# A nanobody against the ATP synthase epsilon chain

The starting design is a 123-residue nanobody (VHH) that sits against a largely helical stretch of the ATP synthase epsilon chain from Chloroflexota. No experiment stands behind the structures or binding outcomes described here; all are predictions.

Target sequence: MPVQFEIVTQERLVYSEKVDMVVVDGLDGRLGILPNHSQLLTGLKVSELLVRRGKIEEVFAVSGGVLDVRPDRILVLADTAEHSDEIDLKRADEARKRAEKFLETQWRAAASTAESQLDMMSALRRANVRLRVGRQRRGTLGAMTFEETS

Starting binder sequence: QVQLVESGGGLVQAGGSLRLSCAASGFISGILSMGWYRQAPGKEREFVAAILTAVPVTYYADSVKGRFTISRDNAKNTVYLQMNSLKPEDTAVYYCAVQALPSRNSRKVYFYWGQGTQVTVSS

The predicted pose of the binder on its target:
Amino acid sequence: MPVQFEIVTQERLVYSEKVDMVVVDGLDGRLGILPNHSQLLTGLKVSELLVRRGKIEEVFAVSGGVLDVRPDRILVLADTAEHSDEIDLKRADEARKRAEKFLETQWRAAASTAESQLDMMSALRRANVRLRVGRQRRGTLGAMTFEETS
Amino acid sequence: QVQLVESGGGLVQAGGSLRLSCAASGFISGILSMGWYRQAPGKEREFVAAILTAVPVTYYADSVKGRFTISRDNAKNTVYLQMNSLKPEDTAVYYCAVQALPSRNSRKVYFYWGQGTQVTVSS
């Protein structure tokens, strides 16, 4: 029997459907949540989030926030969340390049104690997740769940 | 307690190779990046190479590009510097460096330094 699943950010309700499974990275590891799962509350890593609903699999890029699981519903309260179709691959790639350049500059300068380094590392991780999620839809069909390109 | 243990330095003929290792331990929140600096007598410490932990991104000083290769073993928190085609101007003390958070609650990133290992390239 499917379970109600919602993804919410400060700005909008991103997703609301009854689903068969949710896979997401919690702070302590990757989690697969099925209907009637016991209560669980955990923080989220920057990761891809997979939703299975019948024959449909959907993938989101999520960052930050919390996962709240109850037997009758699963809730993700995310700082950001994007369906694979929403991802601007060009902007994600530009964000990746900017973060990489910033981090190189910090290394060359041996800079310490810059709060912006954490922000930029988070931006790099998010950009990489967004690129991975957005590209899955674009015809790496054997890799819709992972794997080889052709 | 944070520790950086360097090894692999020594004396080598010009054109030869050496492989430096640095094992990192005691980092609670994890390591963001690892790399190498060097300092020759009478000169300022200079950047050599760095590698990020979360993504396969590497950086090199222009003077070592094509000759040195940085890599890491994520399972061992160990960084390696493969130094090929060594030149007398590569003679220096090589320092392992790590960028990490001191605790899970820190919003500041710190550089941590090893004690250095001597590399001497004879002509």
């Amino acid at each position: 029997m499917p379970v109600q699943f919602e993804i919410v950010t400060q700005e909008r309700l991103v997703y609301s459907e009854k689903v068969d499974m949710v896979v997401v990275d919690g702070l302590d590891g990757r989690l697969g949540i099925l209907p009637n799962h016991s209560q669980l509350l955990t923080g989220l890593k920057v990761s891809e989030l997979l939703v299975r609903r019948g024959k449909i699999e959907e993938v989101f890029a999520v960052s930050g926030g919390v996962l709240d699981v109850r037997p009758d519903r699963i809730l993700v309260l995310a700082d950001t969340a994007e369906h694979s179709d929403e991802i601007d691959l060009k902007r994600a790639d530009e964000a990746r390049k900017r973060a990489e350049k910033f981090l190189e500059t910090q290394w060359r300068a041996a800079a310490s104690t810059a709060e912006s380094q954490l922000d930029m590392m988070s931006a790099l991780r998010r950009a990489n997740v967004r690129l991975r999620v957005g590209r899955q839809r674009r015809g790496t069909l054997g890799a819709m769940t992972f794997e080889e390109t052709s | 307690q944070v520790q950086l243990v360097e090894s692999g330095g020594g004396l080598v003929q010009a054109g030869g190779s050496l492989r430096l290792s640095c094992a990192a331990s005691g980092f609670i929140s994890g390591i963001l990046s690892m790399g190498w600096y060097r300092q020759a007598p009478g000169k300022e410490r200079e950047f050599v190479a760095a590698i990020l932990t979360a993504v396969p991104v590497t950086y090199y000083a222009d003077s070592v590009k094509g000759r040195f290769t940085i890599s890491r073993d994520n399972a061992k928190n160990t960084v390696y510097l493969q130094m090929n085609s060594l030149k007398p101007e590569d003679t220096a003390v090589y320092y392992c460096a790590v960028q990490a958070l001191p605790s899970r609650n820190s919003r500041k990133v710190y550089f941590y330094w090893g004690q250095g290992t001597q590399v001497t390239v004879s002509s």

Numbering is sequential along each chain and follows no antibody scheme. The binder's Ser33, Tyr37, Phe47, Ala50, Ala97, Gln99 and Phe111 gather around target Trp107. CDR2 lies against helical target residues, including Glu100, Glu104, Leu124 and Arg125, while CDR3 follows the target loop around Ala110 and reaches Glu115 and Leu118. Each trial mutates the best design so far, called the reference, and is compared with it.

## The surroundings of target Trp107 and the nearby helices

Trial 1 combines G35T and L101I, which are predicted to decrease the binder's affinity greatly. In the reference, Gly35 of CDR1 grazes target Trp107, and Leu101 of CDR3 grazes target Leu118. Both replacements branch close to the backbone and may be awkward to fit, but the variant has no reliable pose and neither mutation can be singled out. The starting design remains the reference.

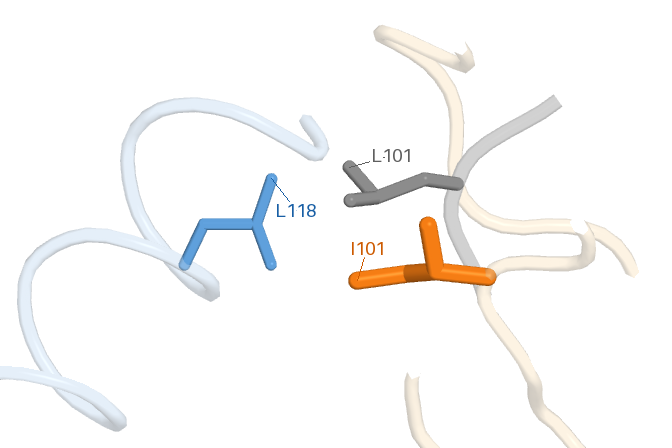
L101I beside target Leu118, with the old side chain in gray, the new one in orange and the target residue in blue. Each close-up shows one of several predicted models, with close polar atoms joined by dashes; the text counts only contacts that most of the models share.

Trial 2 brings in G35S, L52I and L101P, and the computed verdict is a severely impaired binder. Leu52 of CDR2 originally makes light contact with target Leu103, Met121 and Leu124. Serine adds a side chain near target Trp107 and proline restricts the CDR3 backbone. Either could disturb the fit, although no dependable pose shows how.

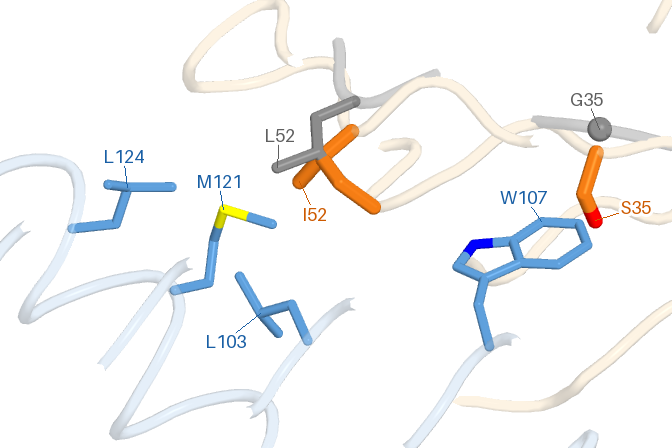
L52I and G35S laid onto the earlier pose, with target Leu103, Trp107, Met121 and Leu124.

Under L52W, in trial 3, predicted binding is worse. Leucine only brushes the hydrophobic patch of target Leu103, Met121 and Leu124, yet loose contact need not mean room for an indole ring. Crowding is plausible, though the variant's placement is uncertain.

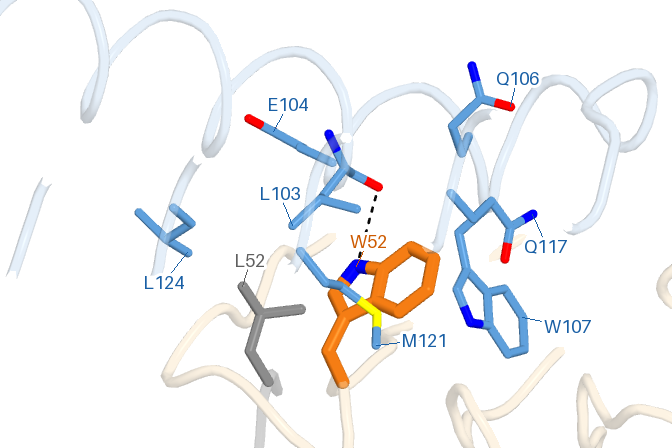
L52W among target residues including Leu103, Trp107, Met121 and Leu124.

Trial 4 pairs G35I with L101F and is, by the model's reckoning, a much weaker binder than the reference. Both mutations add bulk where the binder had only glancing contact, at target Trp107 and Leu118 respectively. Extra hydrophobic surface helps only if it fits, and here no convincing complex emerges.

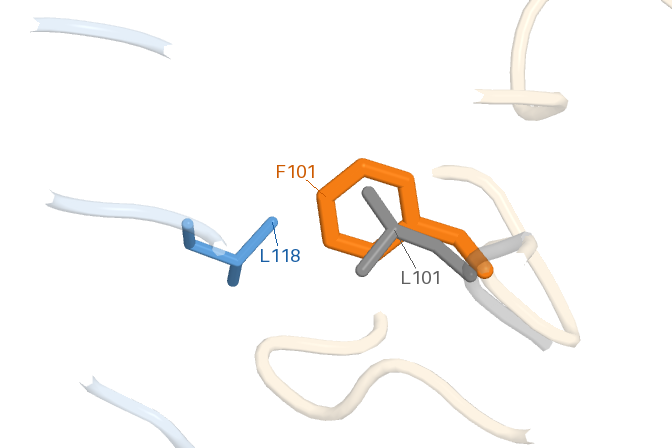
L101F superimposed on the earlier pose, next to target Leu118.

The A50L and A97K variant of trial 5 is expected to bind far less avidly than the reference. Ala50 in CDR2 and Ala97 in CDR3 both rest their methyl groups against target Trp107. The new contacts cannot be assigned, but longer side chains probably take up the ring's space, and lysine may also bury a charge.

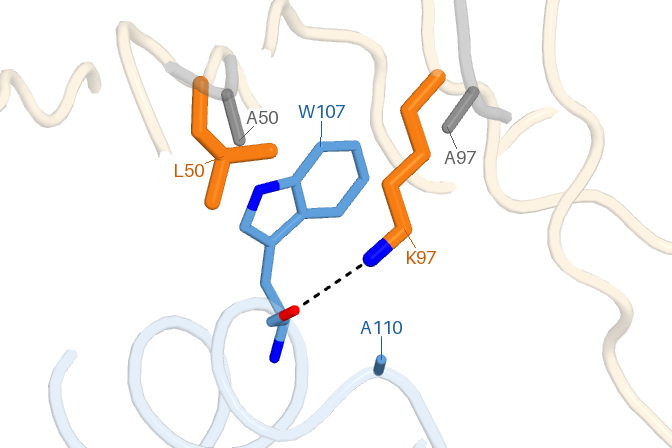
A97K and A50L with target Trp107 and Ala110.

Modelled with the target, the M34I, A50F and A97W variant of trial 6 seems a much weaker binder. Met34 of CDR1 scarcely reaches target Trp107, whereas the alanines lie directly against it. Aromatic rings can stack on tryptophan, but here they may fill the hollow that receives it. With no trustworthy pose, this remains an inference.

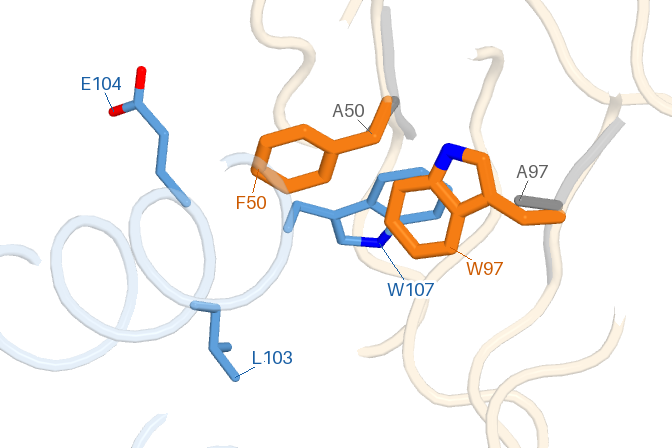
A50F and A97W laid onto the earlier pose, with target Leu103, Glu104 and Trp107.

In trial 7, L52I alone is predicted to leave affinity about the same. Isoleucine keeps a light touch on target Met121 and gives up those on Leu103 and Leu124. Set beside L52W, this suggests that the position tolerates a change of shape more readily than a large gain in size. The starting design is still the reference.

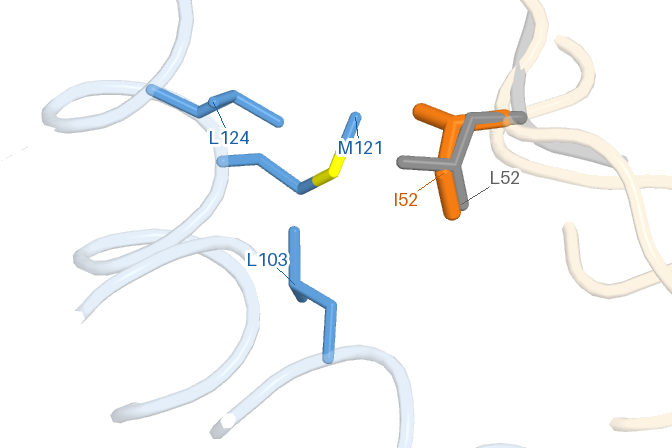
L52I facing target Leu103, Met121 and Leu124.

## The target loop and the flanks of target Trp107

Trial 8 introduces I28T and V109T, for a predicted verdict of greatly impaired binding. Ile28 of CDR1 has no lasting contact with the target. Val109 of CDR3 leans on target Leu118 and shares a main-chain hydrogen bond with target Thr113. Threonine has a similar shape but is more polar, which may suit a leucine neighbour poorly. The pose is unresolved, however, and I28T could also contribute.

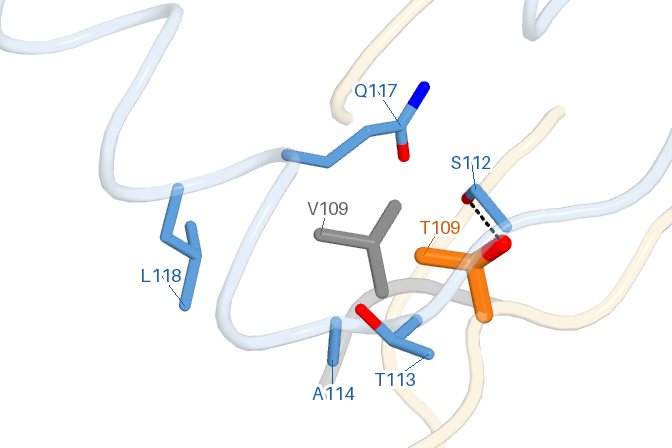
V109T with target Ser112, Thr113, Ala114, Gln117 and Leu118.

Under S33Y, V109L and F111W, in trial 9, computed binding is far worse. Ser33 of CDR1 originally hydrogen-bonds to target Trp107, Val109 meets target Leu118, and Phe111 of CDR3 covers target Trp107, Ala110 and Ala111. Enlarging all three may overfill this region, but the variant cannot be placed reliably and their effects cannot be separated.

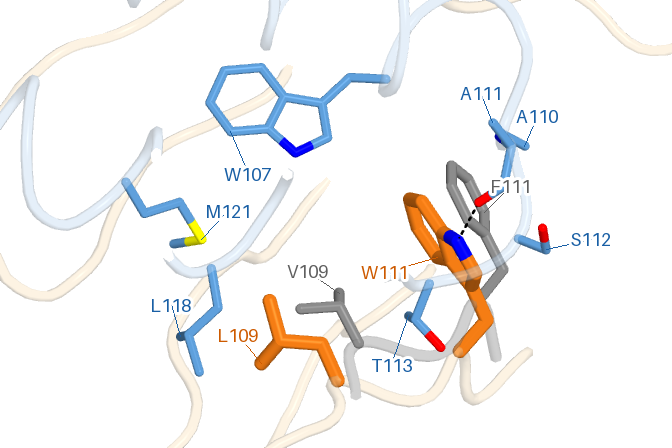
F111W and V109L near target residues including Trp107, Ala110, Ala111 and Leu118.

Trial 10 makes L32W, Y59K and R107Y, giving what the model reckons a far weaker binder. In the reference, Leu32 of CDR1 contacts target Met121, and Arg107 of CDR3 forms a salt bridge with target Glu115. Tyr59 of CDR2 lies across target Glu100, Leu103 and Glu104. Lysine might seem to suit those glutamates, but it sacrifices a broad ring surface. No credible pose shows which change matters.

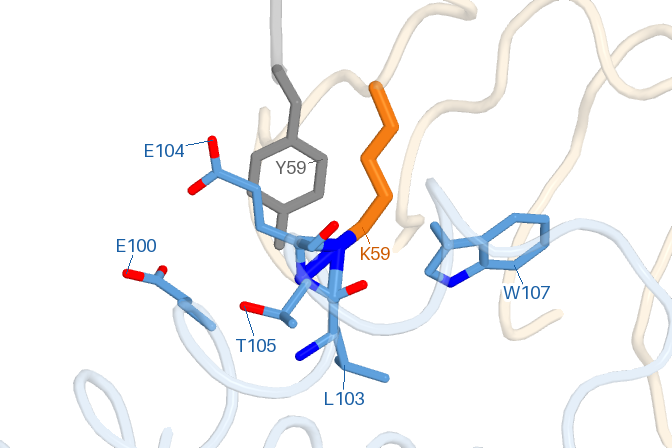
Y59K beside target residues including Glu100, Leu103 and Glu104.

The F111Y variant of trial 11 is expected to bind less avidly than the reference. It adds only a hydroxyl to the ring lying against target Trp107, Ala110 and Ala111. That group may lack a hydrogen-bond partner at the ring's tip, though the new geometry is too uncertain to tell.

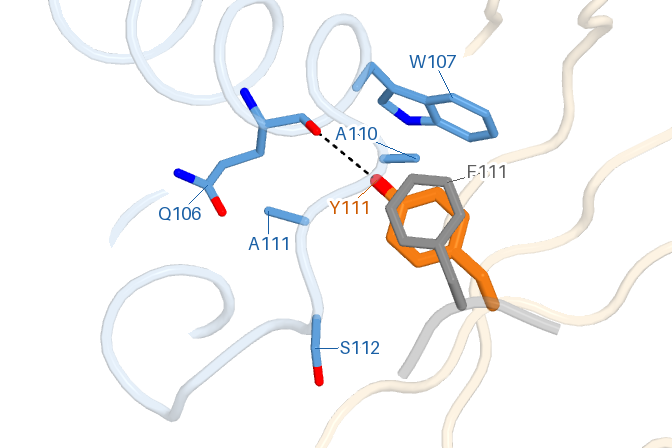
F111Y with target Gln106, Trp107, Ala110, Ala111 and Ser112.

In trial 12, the modelled S33A, G35R and A97V variant appears a much weaker binder. All three positions border target Trp107. Alanine removes serine's hydrogen-bonding hydroxyl, arginine puts a long charged chain where there was none, and valine widens a small packing residue. Any of these could explain why no settled pose is found.

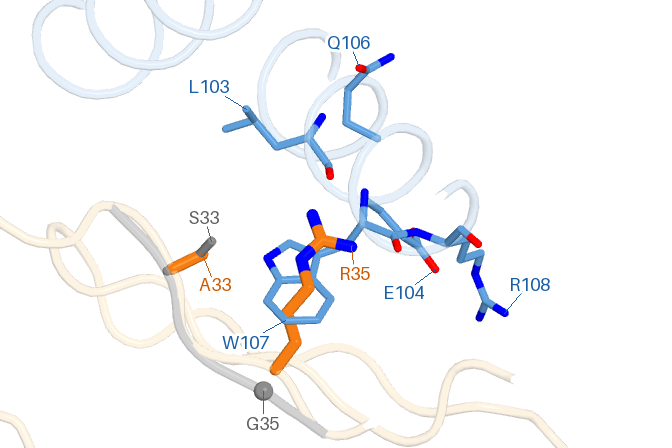
S33A and G35R overlaid on the earlier pose, with target residues including Gln106, Trp107 and Arg108.

Trial 13 makes the single mutation A50S, which is predicted to decrease affinity sharply. Serine is only a little larger than the alanine that touches target Trp107, yet the complex is no longer well defined. The likely lesson is that this spot needs a side chain both small and nonpolar, which also fits the leucine and phenylalanine variants.

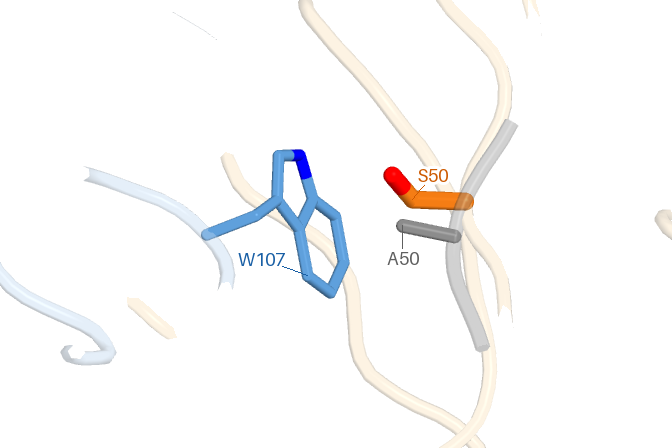
A50S next to target Trp107.

Trial 14 tests R107H, and the computed verdict is a roughly equivalent binder. The binder's arginine forms a salt bridge with target Glu115, whereas histidine hardly reaches that residue. The ion pair probably contributes little, as is common when water competes for the charges. No mutation has been carried forward so far.

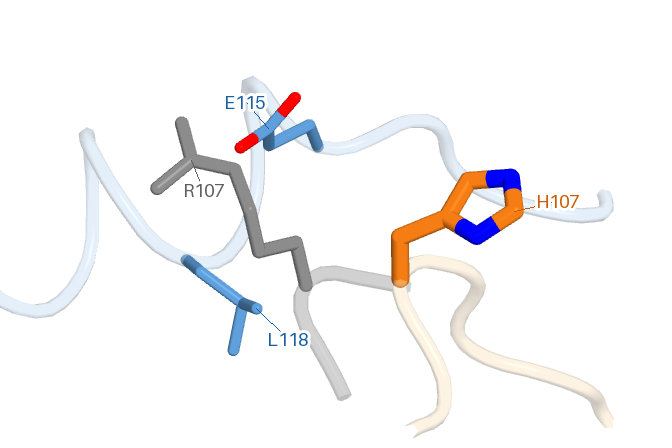
R107H with target Glu115 and Leu118.

## The CDR2 face and its CDR1 and CDR3 neighbours

Under Y59F, in trial 15, predicted binding is better. Phenylalanine keeps the ring against target Glu100, Leu103 and Glu104 but loses the hydrogen bond to the Glu100 backbone. The ring thus seems to be the useful part, and the hydroxyl may not repay the cost of shedding water.

Contacts also shift elsewhere. Binder Lys108 meets target Ala114, and the backbone of binder Val109 switches its hydrogen bond from target Thr113 to Ser112. Binder Tyr37 stops packing against target Ala110, and binder Arg107 loses its salt bridge with target Glu115. The gain therefore need not be purely local. The Y59F variant becomes the reference.

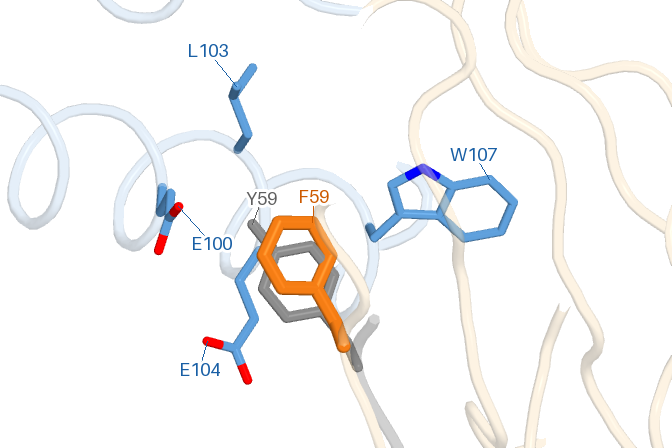
Y59F against target Glu100, Leu103, Glu104 and Trp107.

Trial 16 adds G35N and is, by the model's reckoning, a weaker binder than the new reference. Asparagine gains a hydrogen bond to target Trp107, but binder Ser33 loses its own, and framework Tyr37 loses both its packing on that residue and its bond to the residue's backbone. New contacts from binder Leu32, Leu52 and Ala54, to target Leu118, Trp107 and Arg125 respectively, apparently do not compensate. A side chain here seems to unsettle the tryptophan's seat, consistent with every earlier replacement of Gly35. Glycine stays.

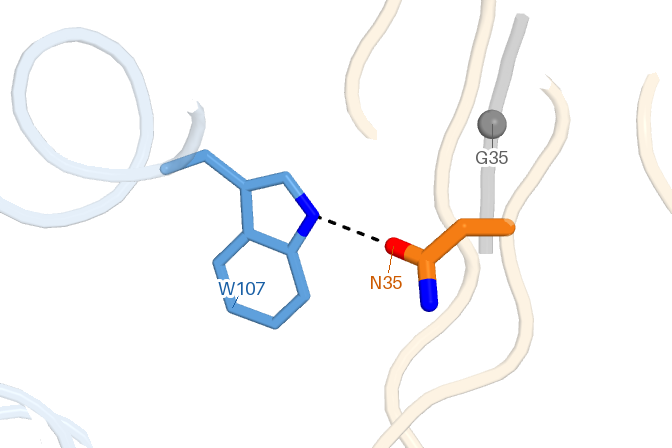
G35N beside target Trp107.

The V55E and K108E variant of trial 17 is expected to bind more avidly than the reference. In CDR2, Glu55 retains valine's contact with target Leu124, extends along Arg125 and hydrogen-bonds to Asn128. Glutamate plausibly suits this helix because its methylenes can pack while its carboxylate reaches polar and basic neighbours. In CDR3, Glu108 only skims target Ala114, where lysine had rested. Neither mutation is tested alone, so the credit cannot be divided, and both join Y59F in the reference.

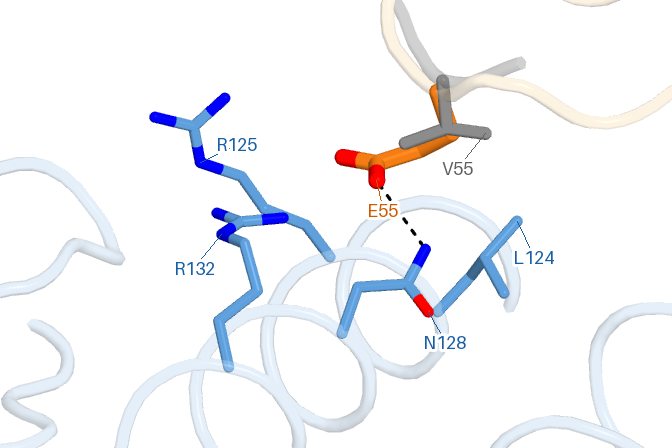
V55E with target Leu124, Arg125, Asn128 and Arg132.

Modelled in the complex, the V57A, L101V and F111W variant of trial 18 seems a stronger binder. The smaller Ala57 in CDR2 and Val101 in CDR3 keep their contacts with target Glu100 and Leu118 respectively. Binder Trp111 preserves phenylalanine's packing and adds hydrogen bonding to the backbone of target Ala110 and Ala111, perhaps because the indole NH is better placed than a tyrosine hydroxyl.

Elsewhere, binder Leu32 and Arg107 settle against target Leu118 and binder Leu52 against target Met121, while framework Trp113 leaves target Ala110. F111W also appears in trial 9, with different partners and the opposite outcome, so the gain belongs to the combination. All three mutations are kept.

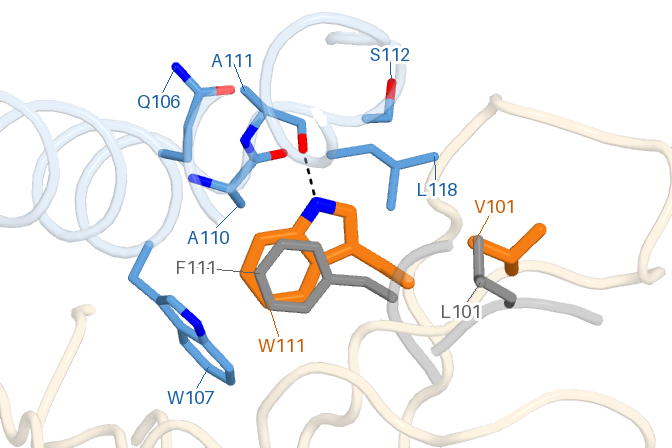
F111W and L101V with target residues including Trp107, Ala110, Ala111 and Leu118.

## The interface as a whole

The best design is that of trial 18, carrying V55E, V57A, Y59F, L101V, K108E and F111W. It is predicted to bind far better than the starting design, with moderate confidence in the modelled interface.

Final binder sequence: QVQLVESGGGLVQAGGSLRLSCAASGFISGILSMGWYRQAPGKEREFVAAILTAEPATFYADSVKGRFTISRDNAKNTVYLQMNSLKPEDTAVYYCAVQAVPSRNSREVYWYWGQGTQVTVSS

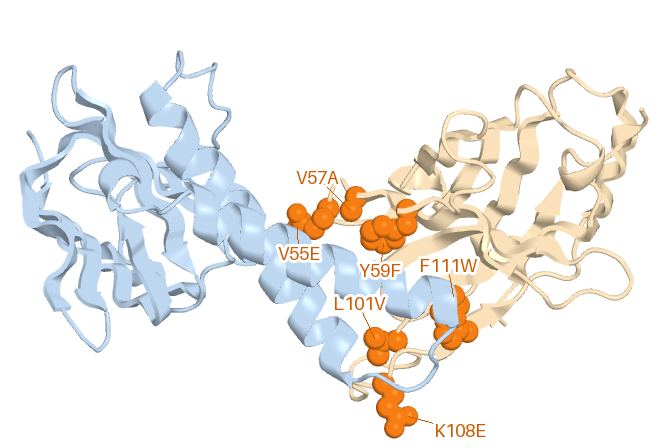
The whole final complex, with the target in pale blue, the binder in pale orange and the side chains that differ from the start as orange spheres.

The predictions favor a binder that leaves room for target Trp107. Gly35, Ala50 and Ala97 keep that space open, Tyr37 and Phe47 provide aromatic walls, and Ser33 and Gln99 supply hydrogen bonds. Single mutations support keeping glycine at 35 and alanine at 50, while the evidence at 33 and 97 comes only from combinations.

Around this centre, they favor phenylalanine at binder position 59 and a medium aliphatic residue at 52. As parts of combinations, they favor Trp111 against the target loop's backbone, compact nonpolar residues at 57 and 101, and Glu55, which in the final model forms a salt bridge with target Arg125. Binder Val109 is retained against target Gln117 and Leu118, and binder position 107 accepts histidine about as well as arginine.

The changes to avoid, on these predictions, are added bulk or polarity at the small residues around target Trp107, tryptophan at binder position 52 and tyrosine at 111. A new hydrogen bond is best judged together with the contacts it displaces.